Nanobody design against a bacterial sigma-70 region 2 domain-containing protein

The target was a bacterial protein annotated as containing an RNA polymerase sigma-70 region 2 domain; the sequence used may be one domain of a larger protein. The binder was a 116-residue nanobody (VHH).

Target sequence: MKDKLNILVEKANLGDRKALELVIIEIKDLVFNLSLKMLLFPEDAKDATQEILIKVITHLSTFNNKSQFKSWVYSVATNYLLTQKGKRSKEFAMPFEDYADLIDLGQSNEVRYSKNEGELSLLEEEVKVSCTQGLLLCLNDLDRIVYILTDILEFNGVEGAKILKITAENYRQILSRSRKKIRSFLNNKCGLANPKNPCRCTRKIDFLIDQKIVNPKKLRFAKFSNRSIDLVHQISDLENSIAIYRSTPSFPAPQAILKEIKKTLNID

Starting nanobody: EVKLVESGGGLVQPGGSLRLSCAASGSIFKLARMGWYRQTPGKQRDLVADIYILGVTDYGDSVKGRFTISRDNTKNTVYLQMNSLKPEDTAVYYCYGRYGRDLEYWGQGTQVTVSS

A model of the two together, with the target as the first chain:
Amino acid sequence: MKDKLNILVEKANLGDRKALELVIIEIKDLVFNLSLKMLLFPEDAKDATQEILIKVITHLSTFNNKSQFKSWVYSVATNYLLTQKGKRSKEFAMPFEDYADLIDLGQSNEVRYSKNEGELSLLEEEVKVSCTQGLLLCLNDLDRIVYILTDILEFNGVEGAKILKITAENYRQILSRSRKKIRSFLNNKCGLANPKNPCRCTRKIDFLIDQKIVNPKKLRFAKFSNRSIDLVHQISDLENSIAIYRSTPSFPAPQAILKEIKKTLNID
Amino acid sequence: EVKLVESGGGLVQPGGSLRLSCAASGSIFKLARMGWYRQTPGKQRDLVADIYILGVTDYGDSVKGRFTISRDNTKNTVYLQMNSLKPEDTAVYYCYGRYGRDLEYWGQGTQVTVSS
Repeated sequence: MKDKLNILVEKANLGDRKALELVIIEIKDLVFNLSLKMLLFPEDAKDATQEILIKVITHLSTFNNKSQFKSWVYSVATNYLLTQKGKRSKEFAMPFEDYADLIDLGQSNEVRYSKNEGELSLLEEEVKVSCTQGLLLCLNDLDRIVYILTDILEFNGVEGAKILKITAENYRQILSRSRKKIRSFLNNKCGLANPKNPCRCTRKIDFLIDQKIVNPKKLRFAKFSNRSIDLVHQISDLENSIAIYRSTPSFPAPQAILKEIKKTLNID
Repeated sequence: EVKLVESGGGLVQPGGSLRLSCAASGSIFKLARMGWYRQTPGKQRDLVADIYILGVTDYGDSVKGRFTISRDNTKNTVYLQMNSLKPEDTAVYYCYGRYGRDLEYWGQGTQVTVSS
């Protein structure tokens, strides 16, 4: 049975430009969300999203209608993300040992930047997301994308293996070692995962601003997510690492993405 | 234990160029905000340039457009390219590393003299 999106793809392949626009609208946010979680930096994620969407559109006729279109889009996206490095992502990536040192530096019991509780709440969320997403850059690209697909985007192992075009056994092995590395790090360093750890997201605010990792006037994540008033309701039965990453919002593509893609491909 | 060693100072004519280097010993160079300050006798140290972990740079107003800071994390080295040098750029130039609020390290300084 064909789904609604597959029908739009068929119409787009026949030259229906309105159908093509609807296809782009349906997939732009999932591509951006994956790219941002993989690359950390919005500028890198925007560039990746543009390139991935161009690949999807220019190879649209190669999609066979025997599978779900979104699964094929994820395959195109993951192939791109495994072969292309973001400029800022490449510069920030470091071994787990170095990241542990970064976590240990710059703890402060008082936040000097602001005493406004609303602004502090946004900065705390920005630090939480920056730190936990930045940790993923310590994983190699394959380990990182398997972790994102499974534990963040909630694909099962069969689905994830199909997206990456690897065996289910290989996928499971990669996931197991990725989970071990992330769990071990969070349990040893993150105060959200293990309250015995001294690190708290509020204690890192001043340091991350001082290092220009966080720009308080141009938030990367809290601004995108619009989660300033959301109450985080943690499920007590979930593993701490899964709960932490799933508390991170889905990130929509920048508003201008659709217009930029149409211009690049000369689509009216 | 971090040690910072500057090199590349010297005498140069007005309008000339000079490149300073700062080699860091120790394991956490790539985690540091690095920079250059300069000092003339009897005055406090002035910011020349900063470079942050992610490659963001800041410059003192008097050197913007003439000086460029860069870093090479594989060589644990920070560079200051100084172009269009003026007599008022004459100072001792100090390399500086900051590893959060608690740890600051300074080099011994290298003299730059701009004179005809």

The site combined two parts of the target: a stretch of helix and loop from R88 to R112, including F92, D98, L102 and L105, and a helix running into a loop, with F207, D210, Q211, K212 and I213. Residues are numbered sequentially along each chain, rather than by an antibody scheme. All structures were modelled, and every statement about binding is a prediction drawn from them, not a measurement. Each variant made one change to the incumbent, the best design up to that point, and was compared with it.

R33I, in CDR1, gave a predicted gain. The arginine had only grazed target D210 and Q211, whereas the isoleucine rested against Q211. Binder L31 gave up target D101 and L105 but gained a backbone hydrogen bond to Q211, binder I53 moved from Q211 to I213, and binder Y99 met target L102. Removing a long, charged side chain that formed no salt bridge may have let the loops settle more closely. This variant became the incumbent.

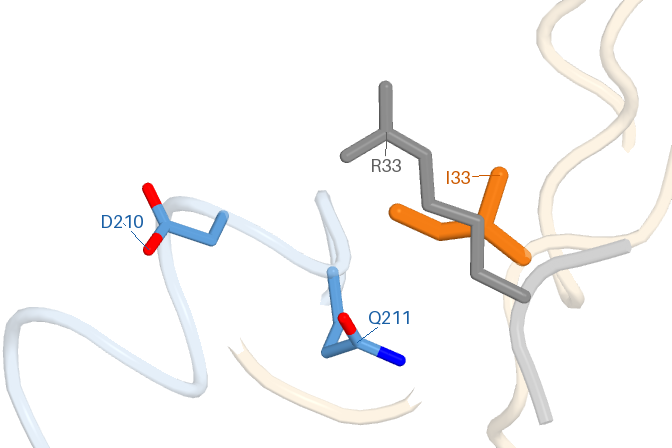
R33I beside target D210 and Q211, with the old side chain in gray, the new one in orange and target residues in blue. These views use one predicted model apiece and draw its polar contacts as dashes; a bond that most other predictions lack is treated as absent in the text.

Y99H, in CDR3, left predicted binding about the same. Tyrosine had lain against target L102, L105 and F207, and the smaller, more polar histidine kept only L105. The backbone hydrogen bonds from binder L31 and G100 to target Q211 also disappeared. New contacts may have compensated: binder L31 with target D101, binder L54 with target F92, and a salt bridge from binder D58 to target K212. The incumbent was kept.

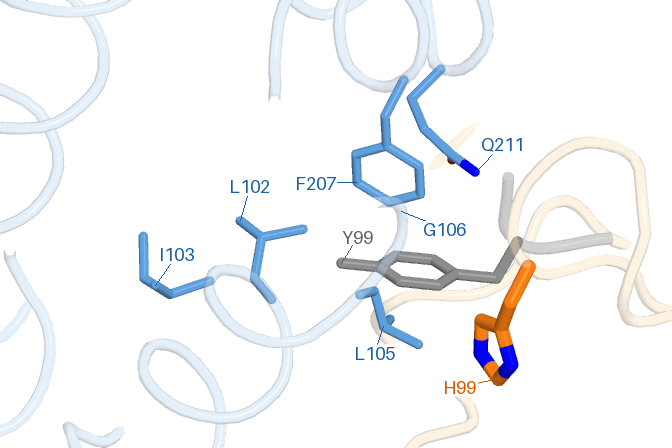
Y99H with target L102, L105, F207 and Q211.

The CDR2 change Y52F was predicted to be tolerated. Both rings lay against target Q211 and K212, which suggests that the tyrosine hydroxyl contributed little. With nothing gained, Y52 stayed.

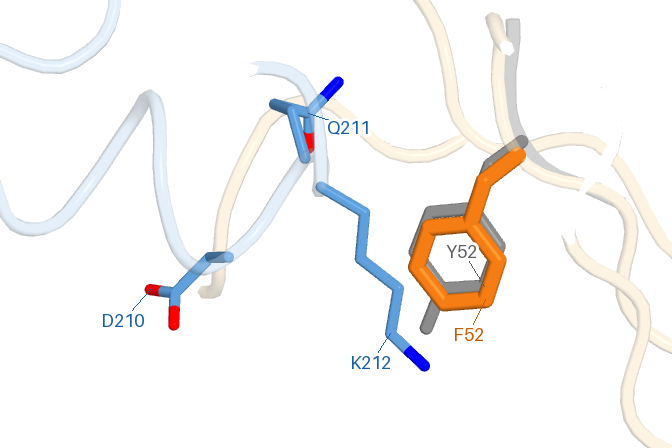
Y52F with target D210, Q211 and K212.

With Y52V, the nanobody was predicted to bind more weakly. Valine kept target K212 but no longer reached Q211. Nearby, binder I53 lost target I213 and binder V56 lost K212. A short, branched side chain probably could not replace the broad face of a ring, either against the target or as support for the rest of CDR2. The change was dropped.

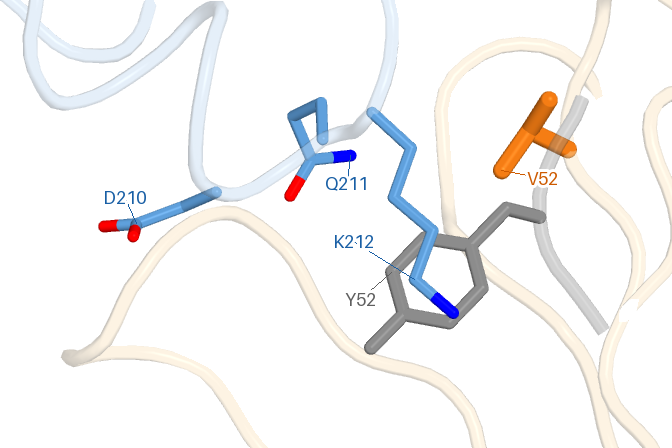
Y52V with target D210, Q211 and K212.

I53P, also in CDR2, produced a large predicted gain. Isoleucine had touched target I213, and proline touched both I213 and Q211. Binder K30 shifted its hydrogen bond from the backbone of target A93 to that of E91, and both K30 and binder L54 came to rest on target F92. Proline is compact and restricts the backbone, so it may have held the loop in a shape that suited this surface. The new incumbent carried R33I and I53P.

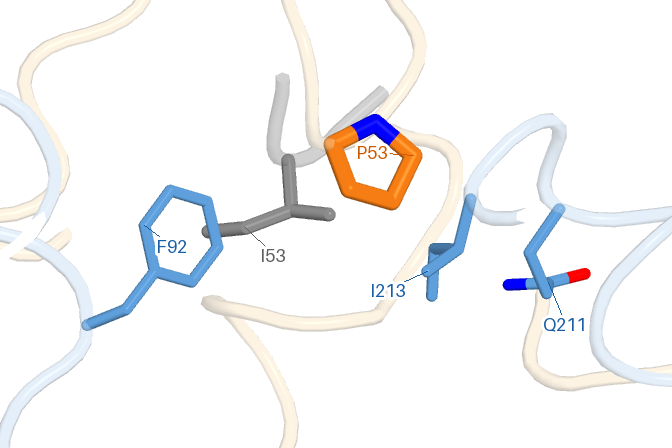
I53P with target F92, Q211 and I213.

P53Y was predicted to be severely damaging. Tyrosine left target Q211 and I213 for E91 and F92, lying against both and hydrogen bonding to their backbone. The salt bridge from binder D58 to target K212 appeared, but CDR1 suffered: S27 lost target D98, I28 lost L102, and K30 lost its bond to E91. The bulky ring seems to have displaced CDR1, and any loop shaping by proline would have gone too. P53 was retained.

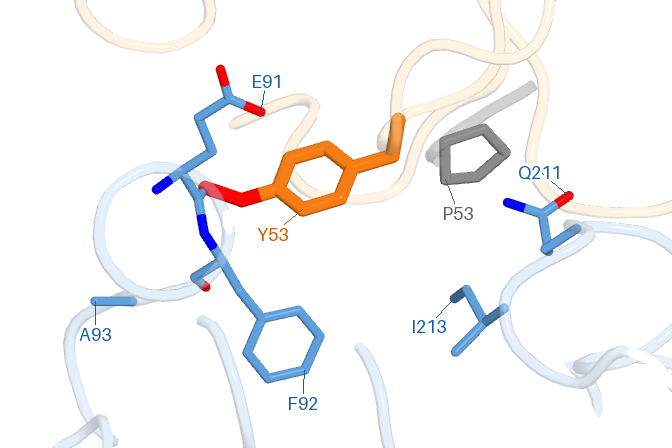
P53Y with target E91, F92, Q211 and I213.

In CDR3, L103W made no appreciable difference to predicted binding. Leucine and tryptophan each touched only target L105, so the larger ring apparently found no additional surface to use. The incumbent stood.

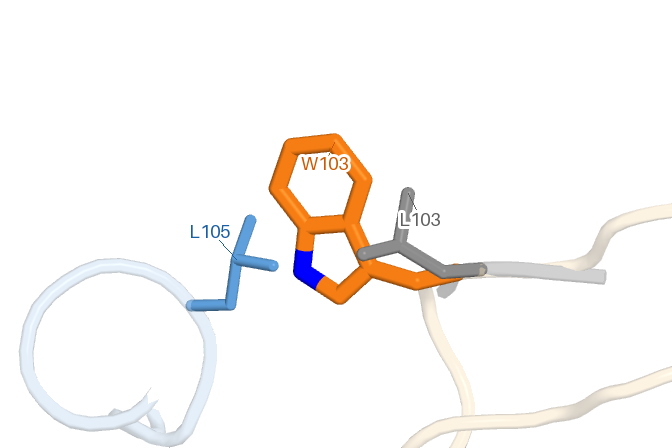
L103W with target L105.

A32S, in CDR1, was predicted to be advantageous. Serine, like alanine, made only marginal contact with target Q211, and the one new contact lay elsewhere, between binder S27 and target M94. A subtle adjustment of the loop is possible, but the contacts do not clearly explain the result. A32S joined R33I and I53P in the incumbent.

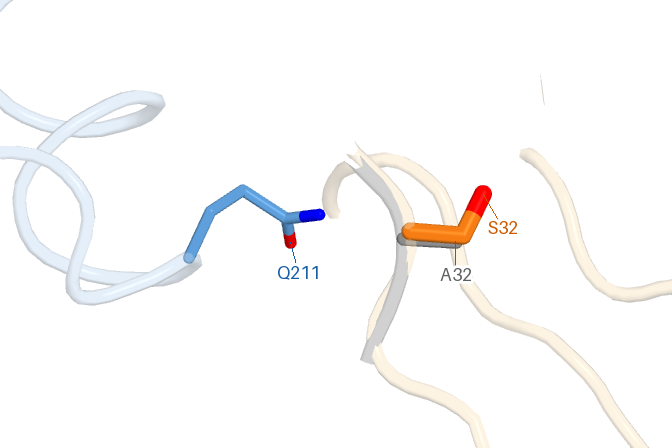
A32S with target Q211.

Next door, L31I brought a predicted loss. Both side chains sat against target F92, L102 and I213, and both residues kept the backbone hydrogen bond to Q211, so the contacts alone do not account for it. Isoleucine branches closer to the backbone and may have fitted this hydrophobic patch less comfortably. Leucine stayed.

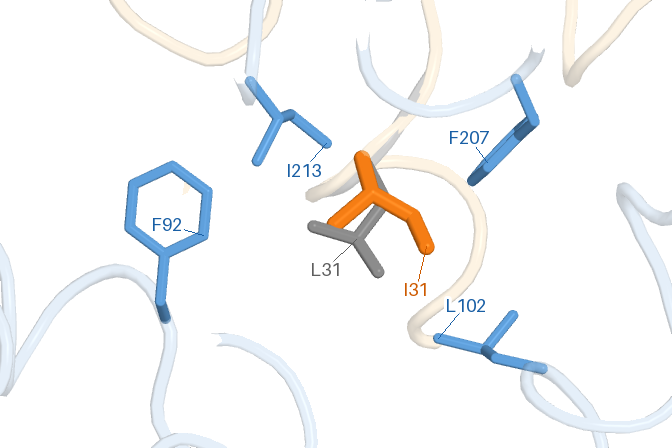
L31I with target F92, L102, F207 and I213.

Y52N led to a large predicted loss. Asparagine, like valine, held target K212 without reaching Q211. The rest of CDR2 loosened as well, with P53 losing target Q211, L54 losing F92 and V56 losing K212. A small polar amide was probably an even poorer substitute for the ring than a small hydrophobic group. The change was discarded.

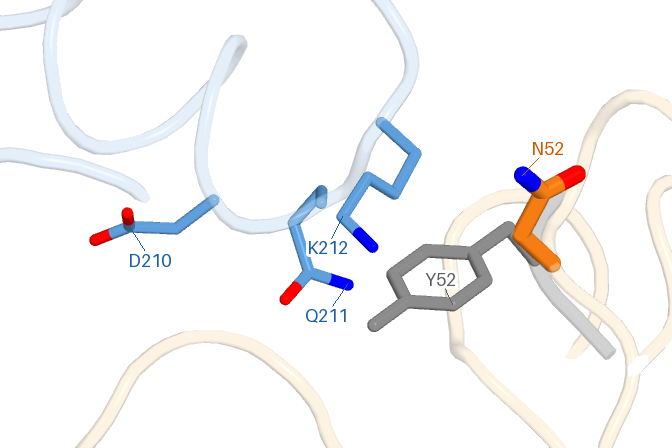
Y52N with target D210, Q211 and K212.

The L31Y variant was predicted to bind more weakly. Tyrosine preserved leucine's contacts with target F92, L102 and I213 and the backbone bond to Q211. It also added target M94, while binder I28 reached target L105. These extra contacts did not translate into a benefit. Taken with L31I, this suggests that the patch preferred the particular shape of leucine, which was kept.

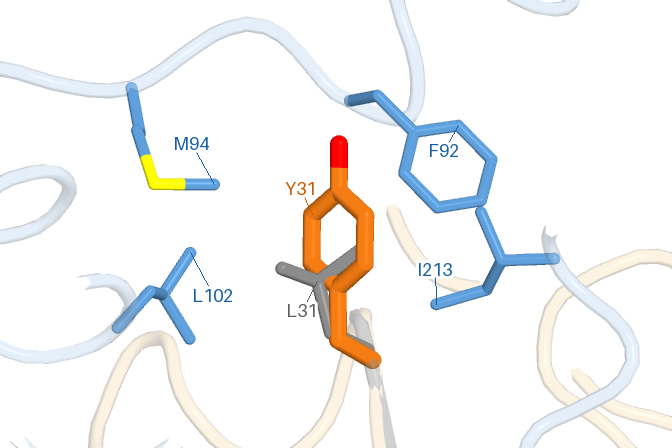
L31Y with target F92, M94, L102 and I213.

I33S was predicted to be tolerated, with binding about level. Serine only brushed target Q211, where isoleucine had rested against it, and binder R98 gained a hydrogen bond to Q211. That bond may have offset the lost contact, or the earlier benefit at position 33 may have come mainly from removing arginine. I33 remained in the incumbent.

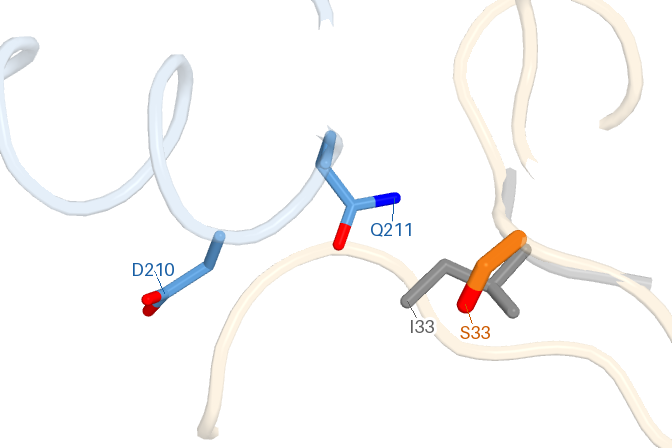
I33S with target D210 and Q211.

L54S, in CDR2, was predicted to be damaging. Leucine had covered target F92 and I213 and made a backbone hydrogen bond to R88. Serine exchanged all of this for a hydrogen bond to the backbone of target K212, and binder P53 lost target Q211. The polar bond probably could not repay the loss of hydrophobic burial, and the change was not adopted.

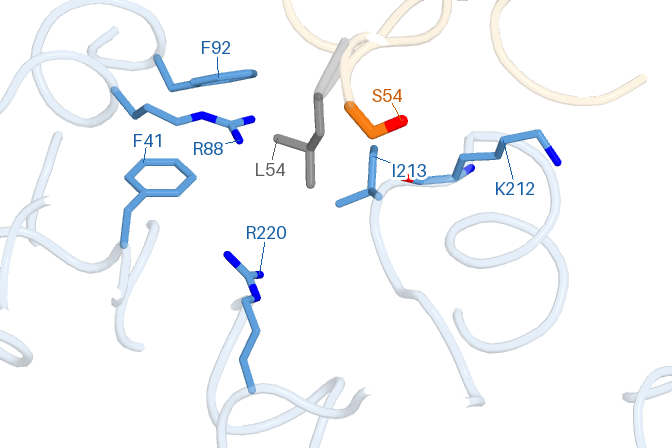
L54S with target R88, F92, K212 and I213.

For Y99F, predicted binding was essentially unchanged. Phenylalanine kept target L102, L105 and F207, while losing tyrosine's contact with G106 and its hydrogen bond to the backbone of L102. The hydroxyl thus appeared dispensable, and the incumbent was left as it was.

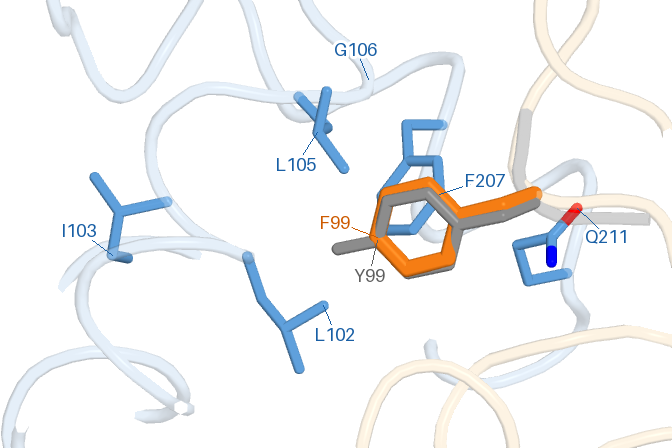
Y99F with target L102, L105, G106 and F207.

The best design overall carried A32S, R33I and I53P. It was predicted to bind far more tightly than the starting nanobody, and its interface was modelled with confidence.

Final nanobody: EVKLVESGGGLVQPGGSLRLSCAASGSIFKLSIMGWYRQTPGKQRDLVADIYPLGVTDYGDSVKGRFTISRDNTKNTVYLQMNSLKPEDTAVYYCYGRYGRDLEYWGQGTQVTVSS

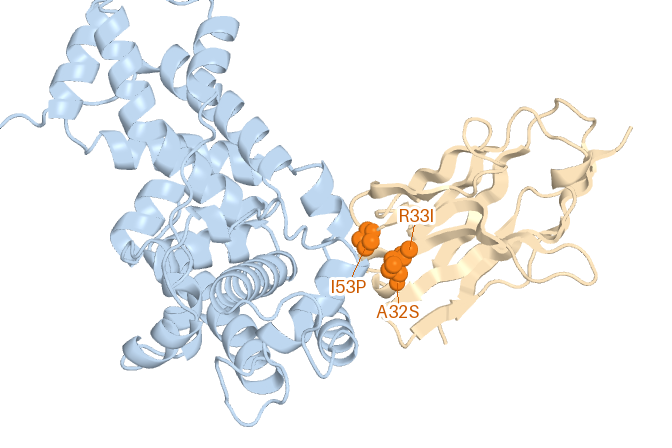
The whole final complex, with the target in pale blue, the binder in pale orange and the side chains that differ from the start as orange spheres.

The predictions favor a binder that covers the target's hydrophobic F92, L102 and I213 while gathering around Q211, which in the final model formed hydrogen bonds with the backbone of binder L31, R98 and G100. On the binder, they favor leucine at 31 and 54 against the hydrophobic patch, proline at 53 between target F92, Q211 and I213, and an aromatic ring at 52, either tyrosine or phenylalanine, across target Q211 and K212. Serine was preferred to alanine at 32, for unclear reasons, and an uncharged isoleucine or serine suited 33. CDR3 was more forgiving where it was varied, accepting tyrosine, phenylalanine or histidine at 99 and leucine or tryptophan at 103.

The predictions argue against arginine at 33, small side chains at 52, a bulky ring at 53, serine at 54, and isoleucine or tyrosine at 31. At this site, added contacts or a new hydrogen bond were not predicted to help when they came at the expense of that close fit.